Engineer: The target is a flagellar protein from Eubacteriales. Its site combines helices, short strands and loops, and the binder is a 67-residue minibinder.

Target sequence: MEIVSCKECGKLFNFIRGQRVCPACSRKLEDKFMEVKKYVREHPNVDVKELSEEMDVSVRQINRWVREERLVFSDDSPVGLPCESCGVTIKTGRFCDKCKAELATGFRHAAGQDKRPAPQPAPRKSVADSRMRFLDN

Starting binder: QNNFSKKELRELRSKKFRKEVYKIIKRYVKRYKKILKDGSDEDLEEDLEDLMDDLIEIYIEVLEELQ

Folding the sequences together gives this model.
Amino acid sequence: MEIVSCKECGKLFNFIRGQRVCPACSRKLEDKFMEVKKYVREHPNVDVKELSEEMDVSVRQINRWVREERLVFSDDSPVGLPCESCGVTIKTGRFCDKCKAELATGFRHAAGQDKRPAPQPAPRKSVADSRMRFLDN
Amino acid sequence: QNNFSKKELRELRSKKFRKEVYKIIKRYVKRYKKILKDGSDEDLEEDLEDLMDDLIEIYIEVLEELQ
């Protein structure tokens, strides 16, 4: 826990985690988020820059809400943000499904989807190696 | 997250996890500069902290799936 100044208003507050925004400004951001969510629902083709200007909220804050999966652009709209790994347009989140799966695969290898002592293998019956039972799909 | 299990803490500190994260961060910074030419270094640092938190969450989900 740490005393820091609010990025929105400059007041000192006890920061625990998250954005460096004091509780009062955080509440204002939550109210703004509700307005932004309603606006996007009513104007599904609004791009991020226009949304920022209309709602008086930074593009960076809009991007954060999208990465948090709190703000979701319509599937019927071309509007979205680029996947942060491959650049394809996505409607919410940080990564498209393909890139998220690739990240998880790399992390499984890092965790050593490893050679925990295999259960005593079943009798070998064909070309299948008993150790292949631990391979992921 | 303050209360990771002992295994999760060990895995988060592992050299293998750090290598995977480093590859992702390098790619992110390269793309960030192409897409958000006007972003400040301060904003990039904050966004990298958020990225790290998201990657940790994904890794924790993977670790939980493996147990």

How should I read the outcomes?

Analyst: Every structure and binding outcome here is a model's prediction, not an experimental measurement. Each step makes substitutions in the working design, the best binder so far, and is compared with it.

Engineer: What does E46A do in helix 3?

Analyst: Predicted binding is weaker, so Glu46 stays. It forms salt bridges with the target's Lys7 and Arg60, whereas alanine only rests against Arg60 and makes a backbone hydrogen bond to it, in a shifted pose. This basic patch probably needs the negative charge.

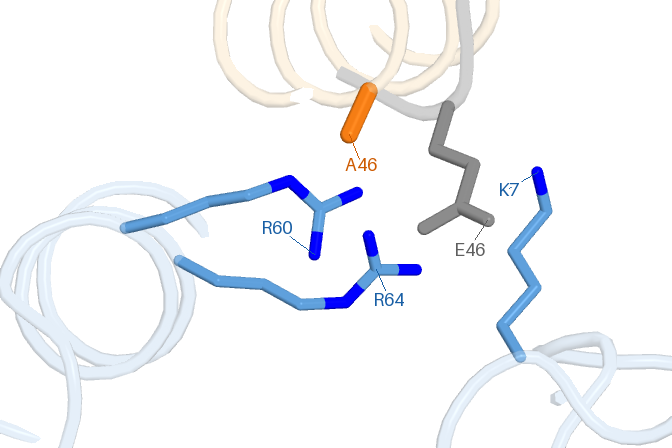
E46A beside target Lys7, Arg60 and Arg64, with the old side chain gray, the new one orange and target residues blue. Throughout, dashed lines are the polar contacts of just the one model drawn; only those that persist from model to model count as bonds in the text.

Engineer: And I24D+L51I, in helices 2 and 3?

Analyst: That scores far below the starting design and is dropped. Binder Ile24 and Leu51 lie against target Phe107 and Arg94 respectively, but the variant cannot be placed reliably. A carboxylate against an aromatic ring is plausibly costly, though either substitution could be responsible.

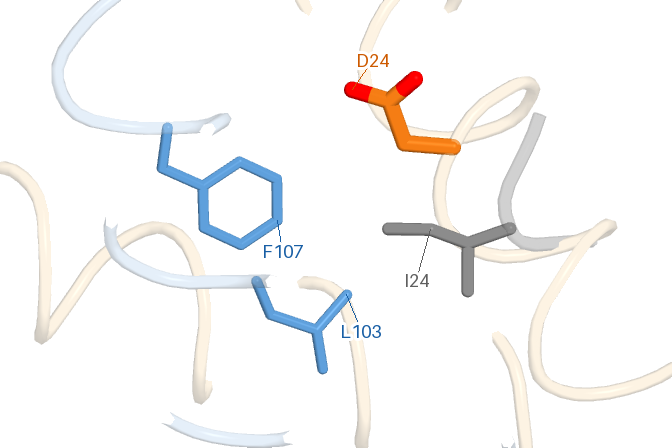
I24D overlaid on the earlier pose, with target Leu103 and Phe107.

Engineer: How about Y28R in helix 2?

Analyst: It weakens predicted binding and is not kept. Tyr28 has no consistent partner here, and arginine gains a salt bridge to target Glu84. But the binder moves: its Asp43 and Asp47 lose their bridges to target Arg60, Asp47 nears the like-charged Glu84, and its Ile24 leaves target Phe107. Those costs seem to outweigh the gain.

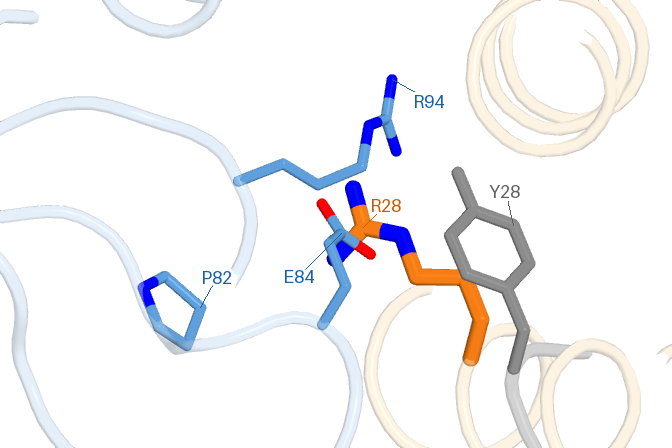
Y28R with target Pro82, Glu84 and Arg94.

Engineer: What about F4Y, in the N-terminal loop?

Analyst: Predicted binding is stronger, and this becomes the working design. Tyrosine adds a hydroxyl, yet neither ring touches the target consistently. The pose shifts, with binder Asp54 and Ile58 losing packing against target Arg94 and Phe95 respectively. The contacts do not explain the gain.

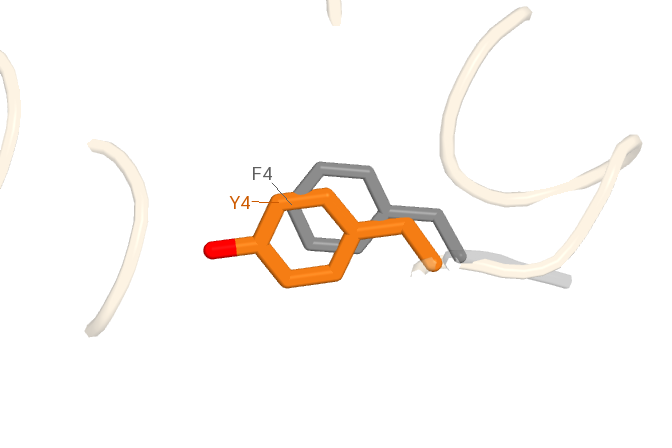
F4Y with the old binder overlaid on the new pose and no target residue near enough to draw.

Engineer: What comes of F17R+D50E, in a loop and helix 3?

Analyst: The pair scores above the working design, and both carry forward. Binder position 17 trades target Phe107 for Ala111. Glu50 keeps aspartate's bridge to target Arg64 and adds Arg67, despite approaching the acidic Glu68. As the pose adjusts, binder Arg18 and Val21 meet target Phe134. Glutamate's longer reach may help, but its effect is not isolated.

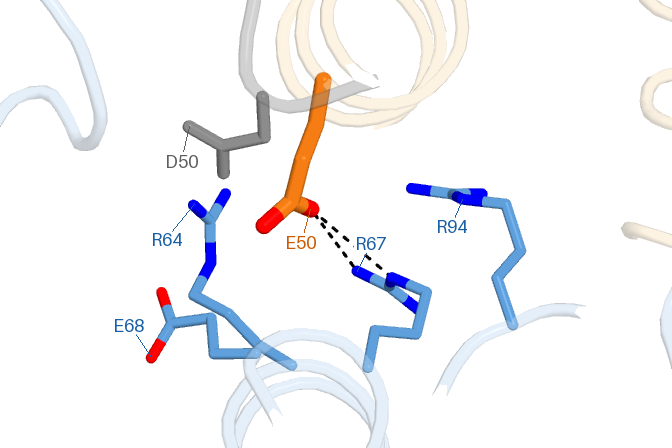
D50E with target Arg64, Arg67, Glu68 and Arg94.

Engineer: How does I24F fare in helix 2?

Analyst: It scores below the working design, so Ile24 remains. Isoleucine covers target Gly106 and Phe107, and phenylalanine also reaches Leu103 and Ala110. However, binder Glu20 loses Ala110, and binder Val21 and Ile25 lose target Phe134. The larger ring may push its helix out of position.

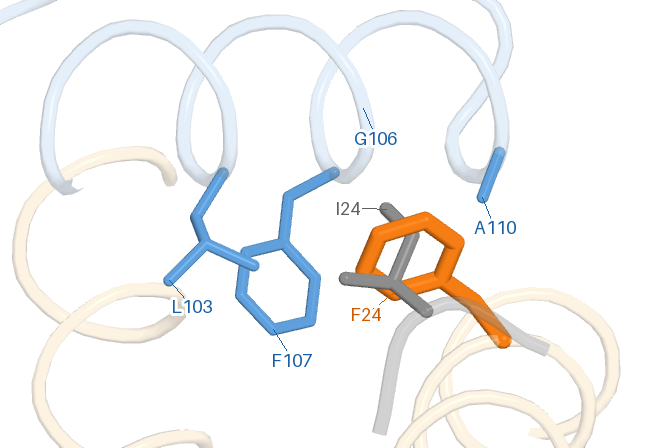
I24F with target Leu103, Gly106, Phe107 and Ala110.

Engineer: And R31I+E57H, in helices 2 and 3?

Analyst: Predicted binding is much weaker, and neither is kept. Binder Arg31 hydrogen-bonds to the backbone of target Ser85, while binder Glu57 touches target Val127. Isoleucine's side chain cannot make that bond, but with no dependable pose for the variant, the cause is uncertain.

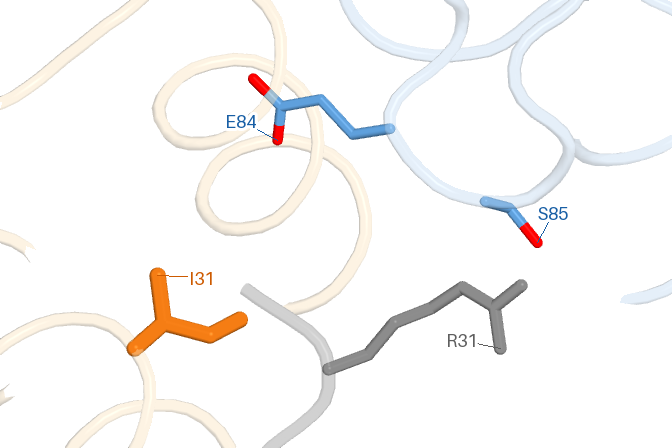
R31I overlaid on the earlier pose, with target Glu84 and Ser85.

Engineer: What does I24A+D54N do in those same helices?

Analyst: It falls far below the working design and is discarded. Ala24 keeps target Phe107 but loses Gly106. Asp54's salt bridge to target Arg94 disappears, with neutral asparagine only grazing Arg67 and Arg94. In the altered pose, binder Tyr28 also leaves target Phe95. Lost bulk and lost charge may both contribute.

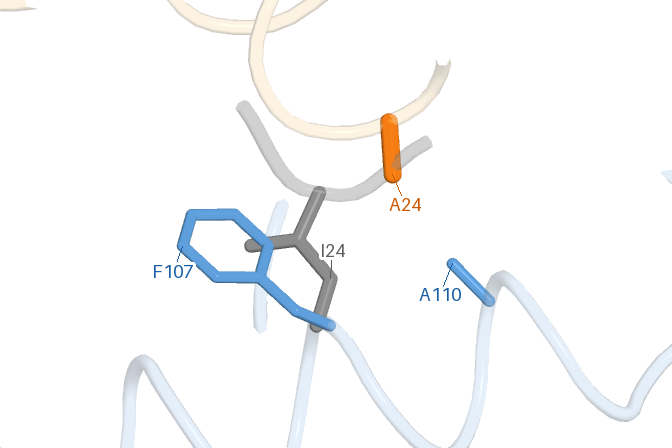
I24A with the old binder overlaid on the new pose, beside target Phe107 and Ala110.

Engineer: How about R18N+I58M, in a loop and helix 3?

Analyst: This step gives stronger predicted binding and becomes the working design. Arg18 leans on target Phe134, whereas Asn18 hydrogen-bonds to the backbone of target Ala110. Flexible Met58 keeps isoleucine's contacts with target Phe95 and Phe107, exchanging Leu103 and Ala104 for Phe134. The binder resettles, bringing its Tyr4 against target Pro119 and Pro121. Neither substitution can be credited alone.

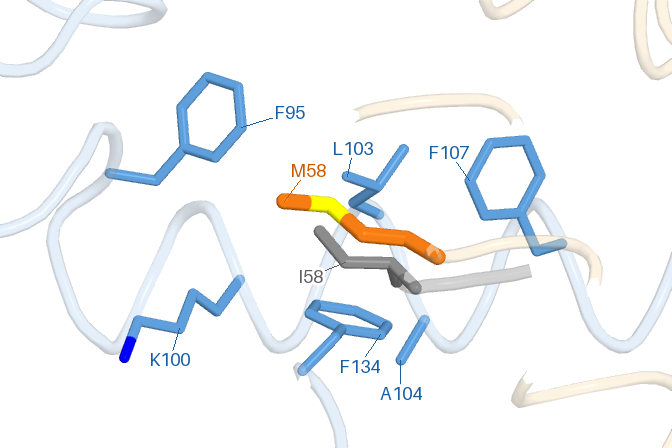
I58M with target Phe95, Leu103, Ala104, Phe107 and Phe134.

Engineer: What happens with R31K+I56V, in helices 2 and 3?

Analyst: Predicted binding is about the same, so the working design stands. Lys31 retains arginine's hydrogen bond to target Ser85 but lacks its bridge to Glu102, suggesting that bridge is dispensable. Neither side chain at binder position 56 engages the target steadily.

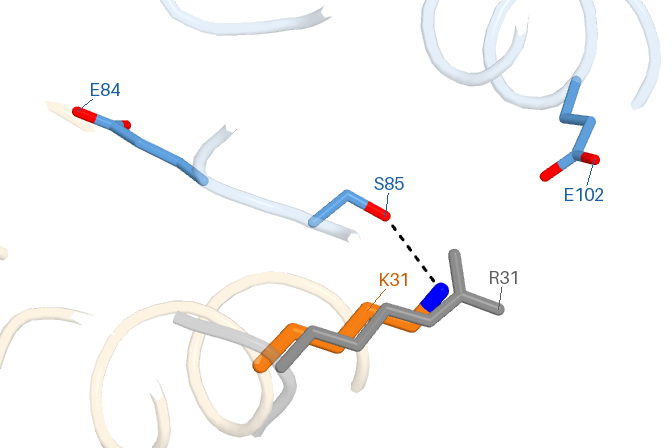
R31K with target Glu84, Ser85 and Glu102.

Engineer: And the loop substitutions N18S+L36M?

Analyst: They score far below the working design and are dropped. Binder Asn18 bonds to target Ala110's backbone, and binder Leu36 sits against target Pro82 and Glu84. Serine may be too short for that bond, but the variant's placement is too uncertain to tell.

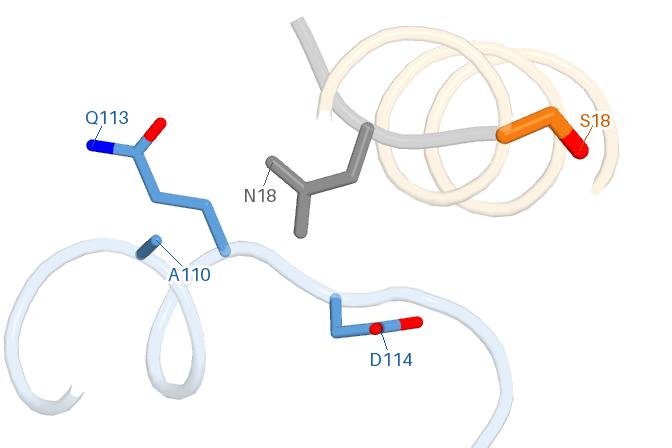
N18S overlaid on the earlier pose, with target Ala110, Gln113 and Asp114.

Engineer: What about N3L+V62I, in the N-terminal loop and helix 3?

Analyst: The pair scores roughly level and is not adopted. Asn3 touches target Pro121, while Leu3 instead meets the target's Arg17 and bonds backbone to backbone with its Ala122. Ile62, like valine, contacts target Phe107 and Arg108. The binder's own Arg17 loses hydrogen bonds to the target backbone, so gains and losses may cancel.

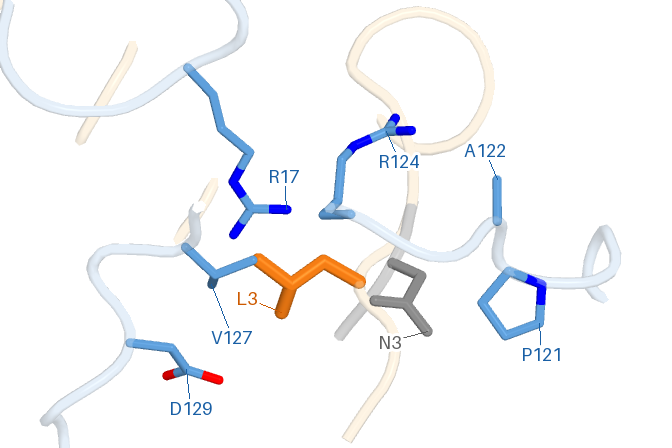
N3L with target Arg17, Pro121, Ala122 and Arg124.

Engineer: How does D54Y+L55Y fare in helix 3?

Analyst: Binding is predicted to be weaker, so neither carries forward. Tyr54 lies against target Arg94 and Phe95 but forfeits aspartate's bridge to Arg94. Tyr55 keeps leucine's target partners, Phe95 and Leu103. Binder Glu50 also loses its bridge to target Arg67, and binder Met58 leaves Phe95. Lost charge or crowding could explain it.

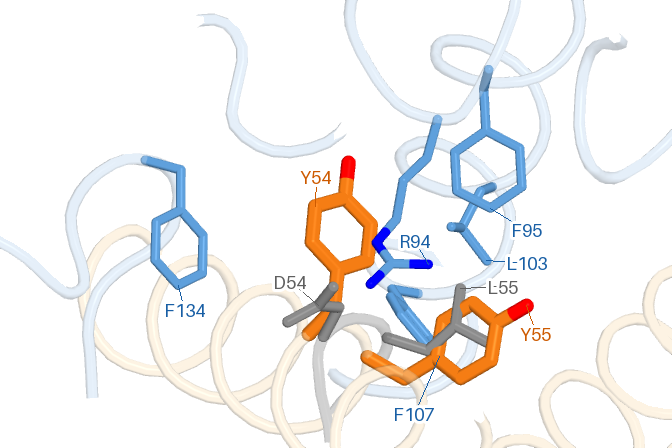
D54Y+L55Y with target Arg94, Phe95, Leu103, Phe107 and Phe134.

Engineer: What does R17A+L36R do in the loops?

Analyst: Predicted binding hardly changes, and the working design stays. Binder Arg17 bridges to target Asp114 and bonds to the backbones of Arg116 and Pro117, while alanine just brushes Arg116. Arg36 loses leucine's hold on target Pro82 and Glu84. Relief of repulsion from Arg116 might compensate, but the contacts do not fully explain this tolerance.

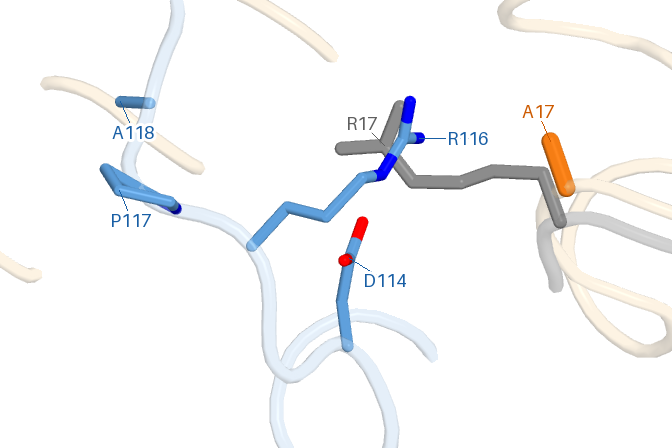
R17A with target Asp114, Arg116, Pro117 and Ala118.

Engineer: And L12R+D47Q, in helices 1 and 3?

Analyst: Predicted binding is far weaker, and the pair is rejected. Binder Leu12 nestles against target Ala118 and Pro119, and binder Asp47 pairs with target Arg60. The variant has no reliable pose. Adding charge at a nonpolar contact and removing it from a salt bridge could each hurt.

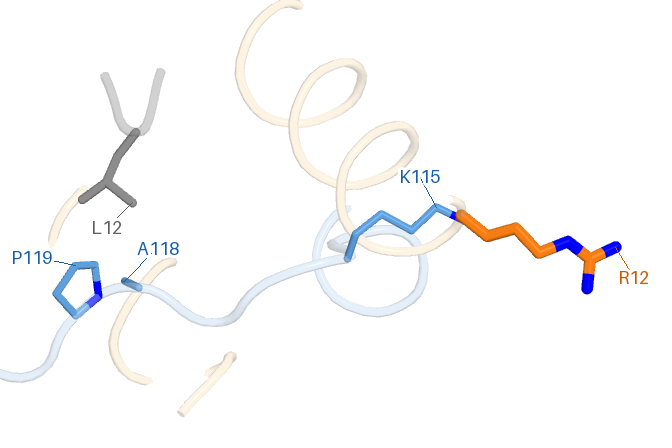
L12R overlaid on the earlier pose, with target Lys115, Ala118 and Pro119.

Engineer: What comes of E20K+L63F, in helices 2 and 3?

Analyst: It scores far below the working design and is set aside. Binder Glu20 touches target Ala110, and binder Leu63 fits against target Ala111 and Ala118. Charge reversal or a bulky ring may disrupt this region, but no trustworthy pose emerges to distinguish them.

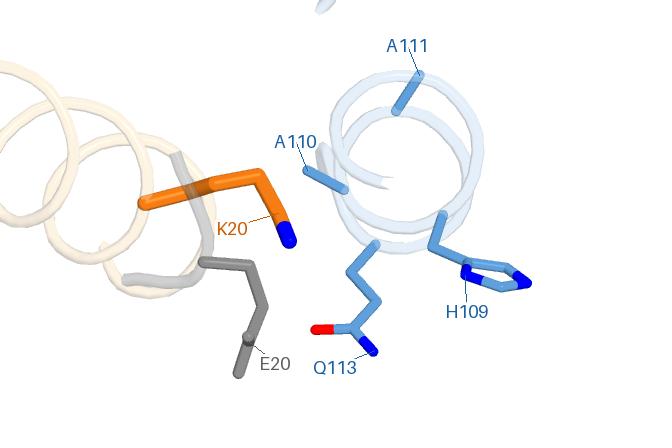
E20K overlaid on the earlier pose, with target His109, Ala110, Ala111 and Gln113.

Engineer: How about V62I alone, in helix 3?

Analyst: It scores about even, so Val62 stays. Isoleucine keeps target Phe107 and Arg108 and adds Ala104 and Leu135, while binder Arg17 loses its bond to target Pro117. The extra carbon apparently fits without net benefit.

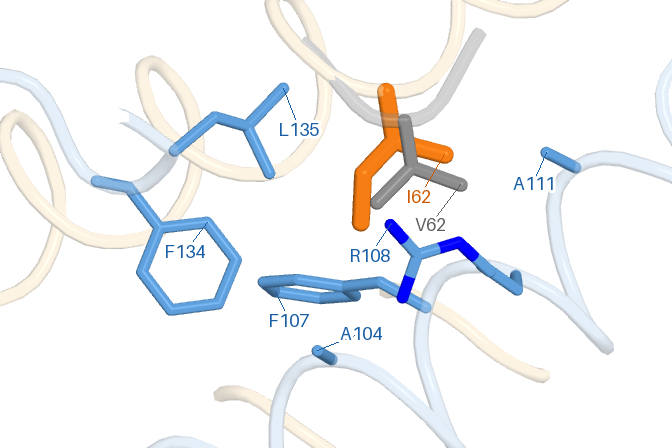
V62I with target Ala104, Phe107, Arg108 and Leu135.

Engineer: What happens with E42D+Y59I in helix 3?

Analyst: Much weaker predicted binding rules the pair out. Binder Glu42 only skims target Lys7, but binder Tyr59 covers target Phe107, Ala110 and Ala111 and hydrogen-bonds to Asp114. Losing that ring and hydroxyl is the likelier cause, though the substitutions come together and the variant cannot be positioned with confidence.

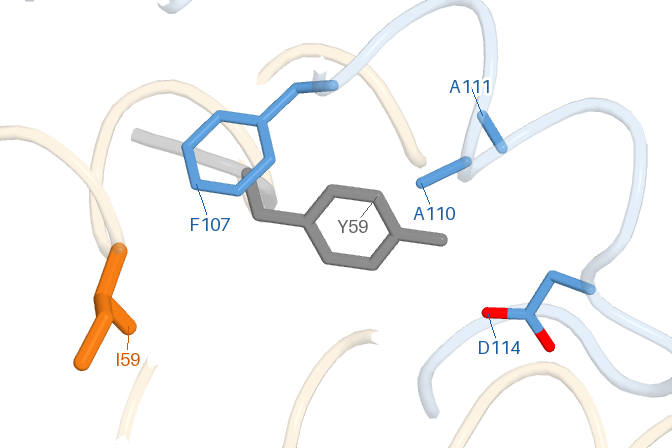
Y59I overlaid on the earlier pose, with target Phe107, Ala110, Ala111 and Asp114.

Engineer: Which design is best overall?

Analyst: The one carrying F4Y+F17R+R18N+D50E+I58M. It scores far above the start, with a confidently predicted interface.

Final binder: QNNYSKKELRELRSKKRNKEVYKIIKRYVKRYKKILKDGSDEDLEEDLEELMDDLIEMYIEVLEELQ

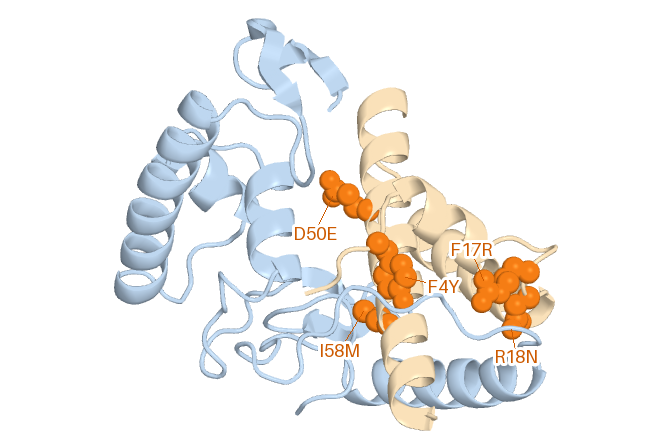
The whole final complex, with the target pale blue, the binder pale orange and side chains that differ from the start as orange spheres.

Engineer: What does this target want from a binder?

Analyst: The predictions favor acidic side chains at binder positions 43, 46, 47, 50 and 54, facing target Lys7, Arg60, Arg64, Arg67 and Arg94. The evidence is most direct for Glu46.

They also favor a fitted hydrophobic surface over target Phe95, Leu103 and Phe107: medium-sized Ile24, Leu55, Met58, aromatic Tyr59, and valine or isoleucine at 62. Around it, binder Tyr4, Leu12 and Leu63 meet the target's proline-rich loop, while binder Asn18 and Arg31 supply hydrogen bonds, with lysine tolerated at 31.

The predictions discourage alanine at 46, phenylalanine at 24 and arginine at 28. Paired substitutions suggest, less firmly, avoiding a small or charged residue at 24, neutralizing the acids at 47 or 54, or removing Tyr59's ring. An added contact seems worth little if it displaces the existing salt bridges and hydrophobic packing.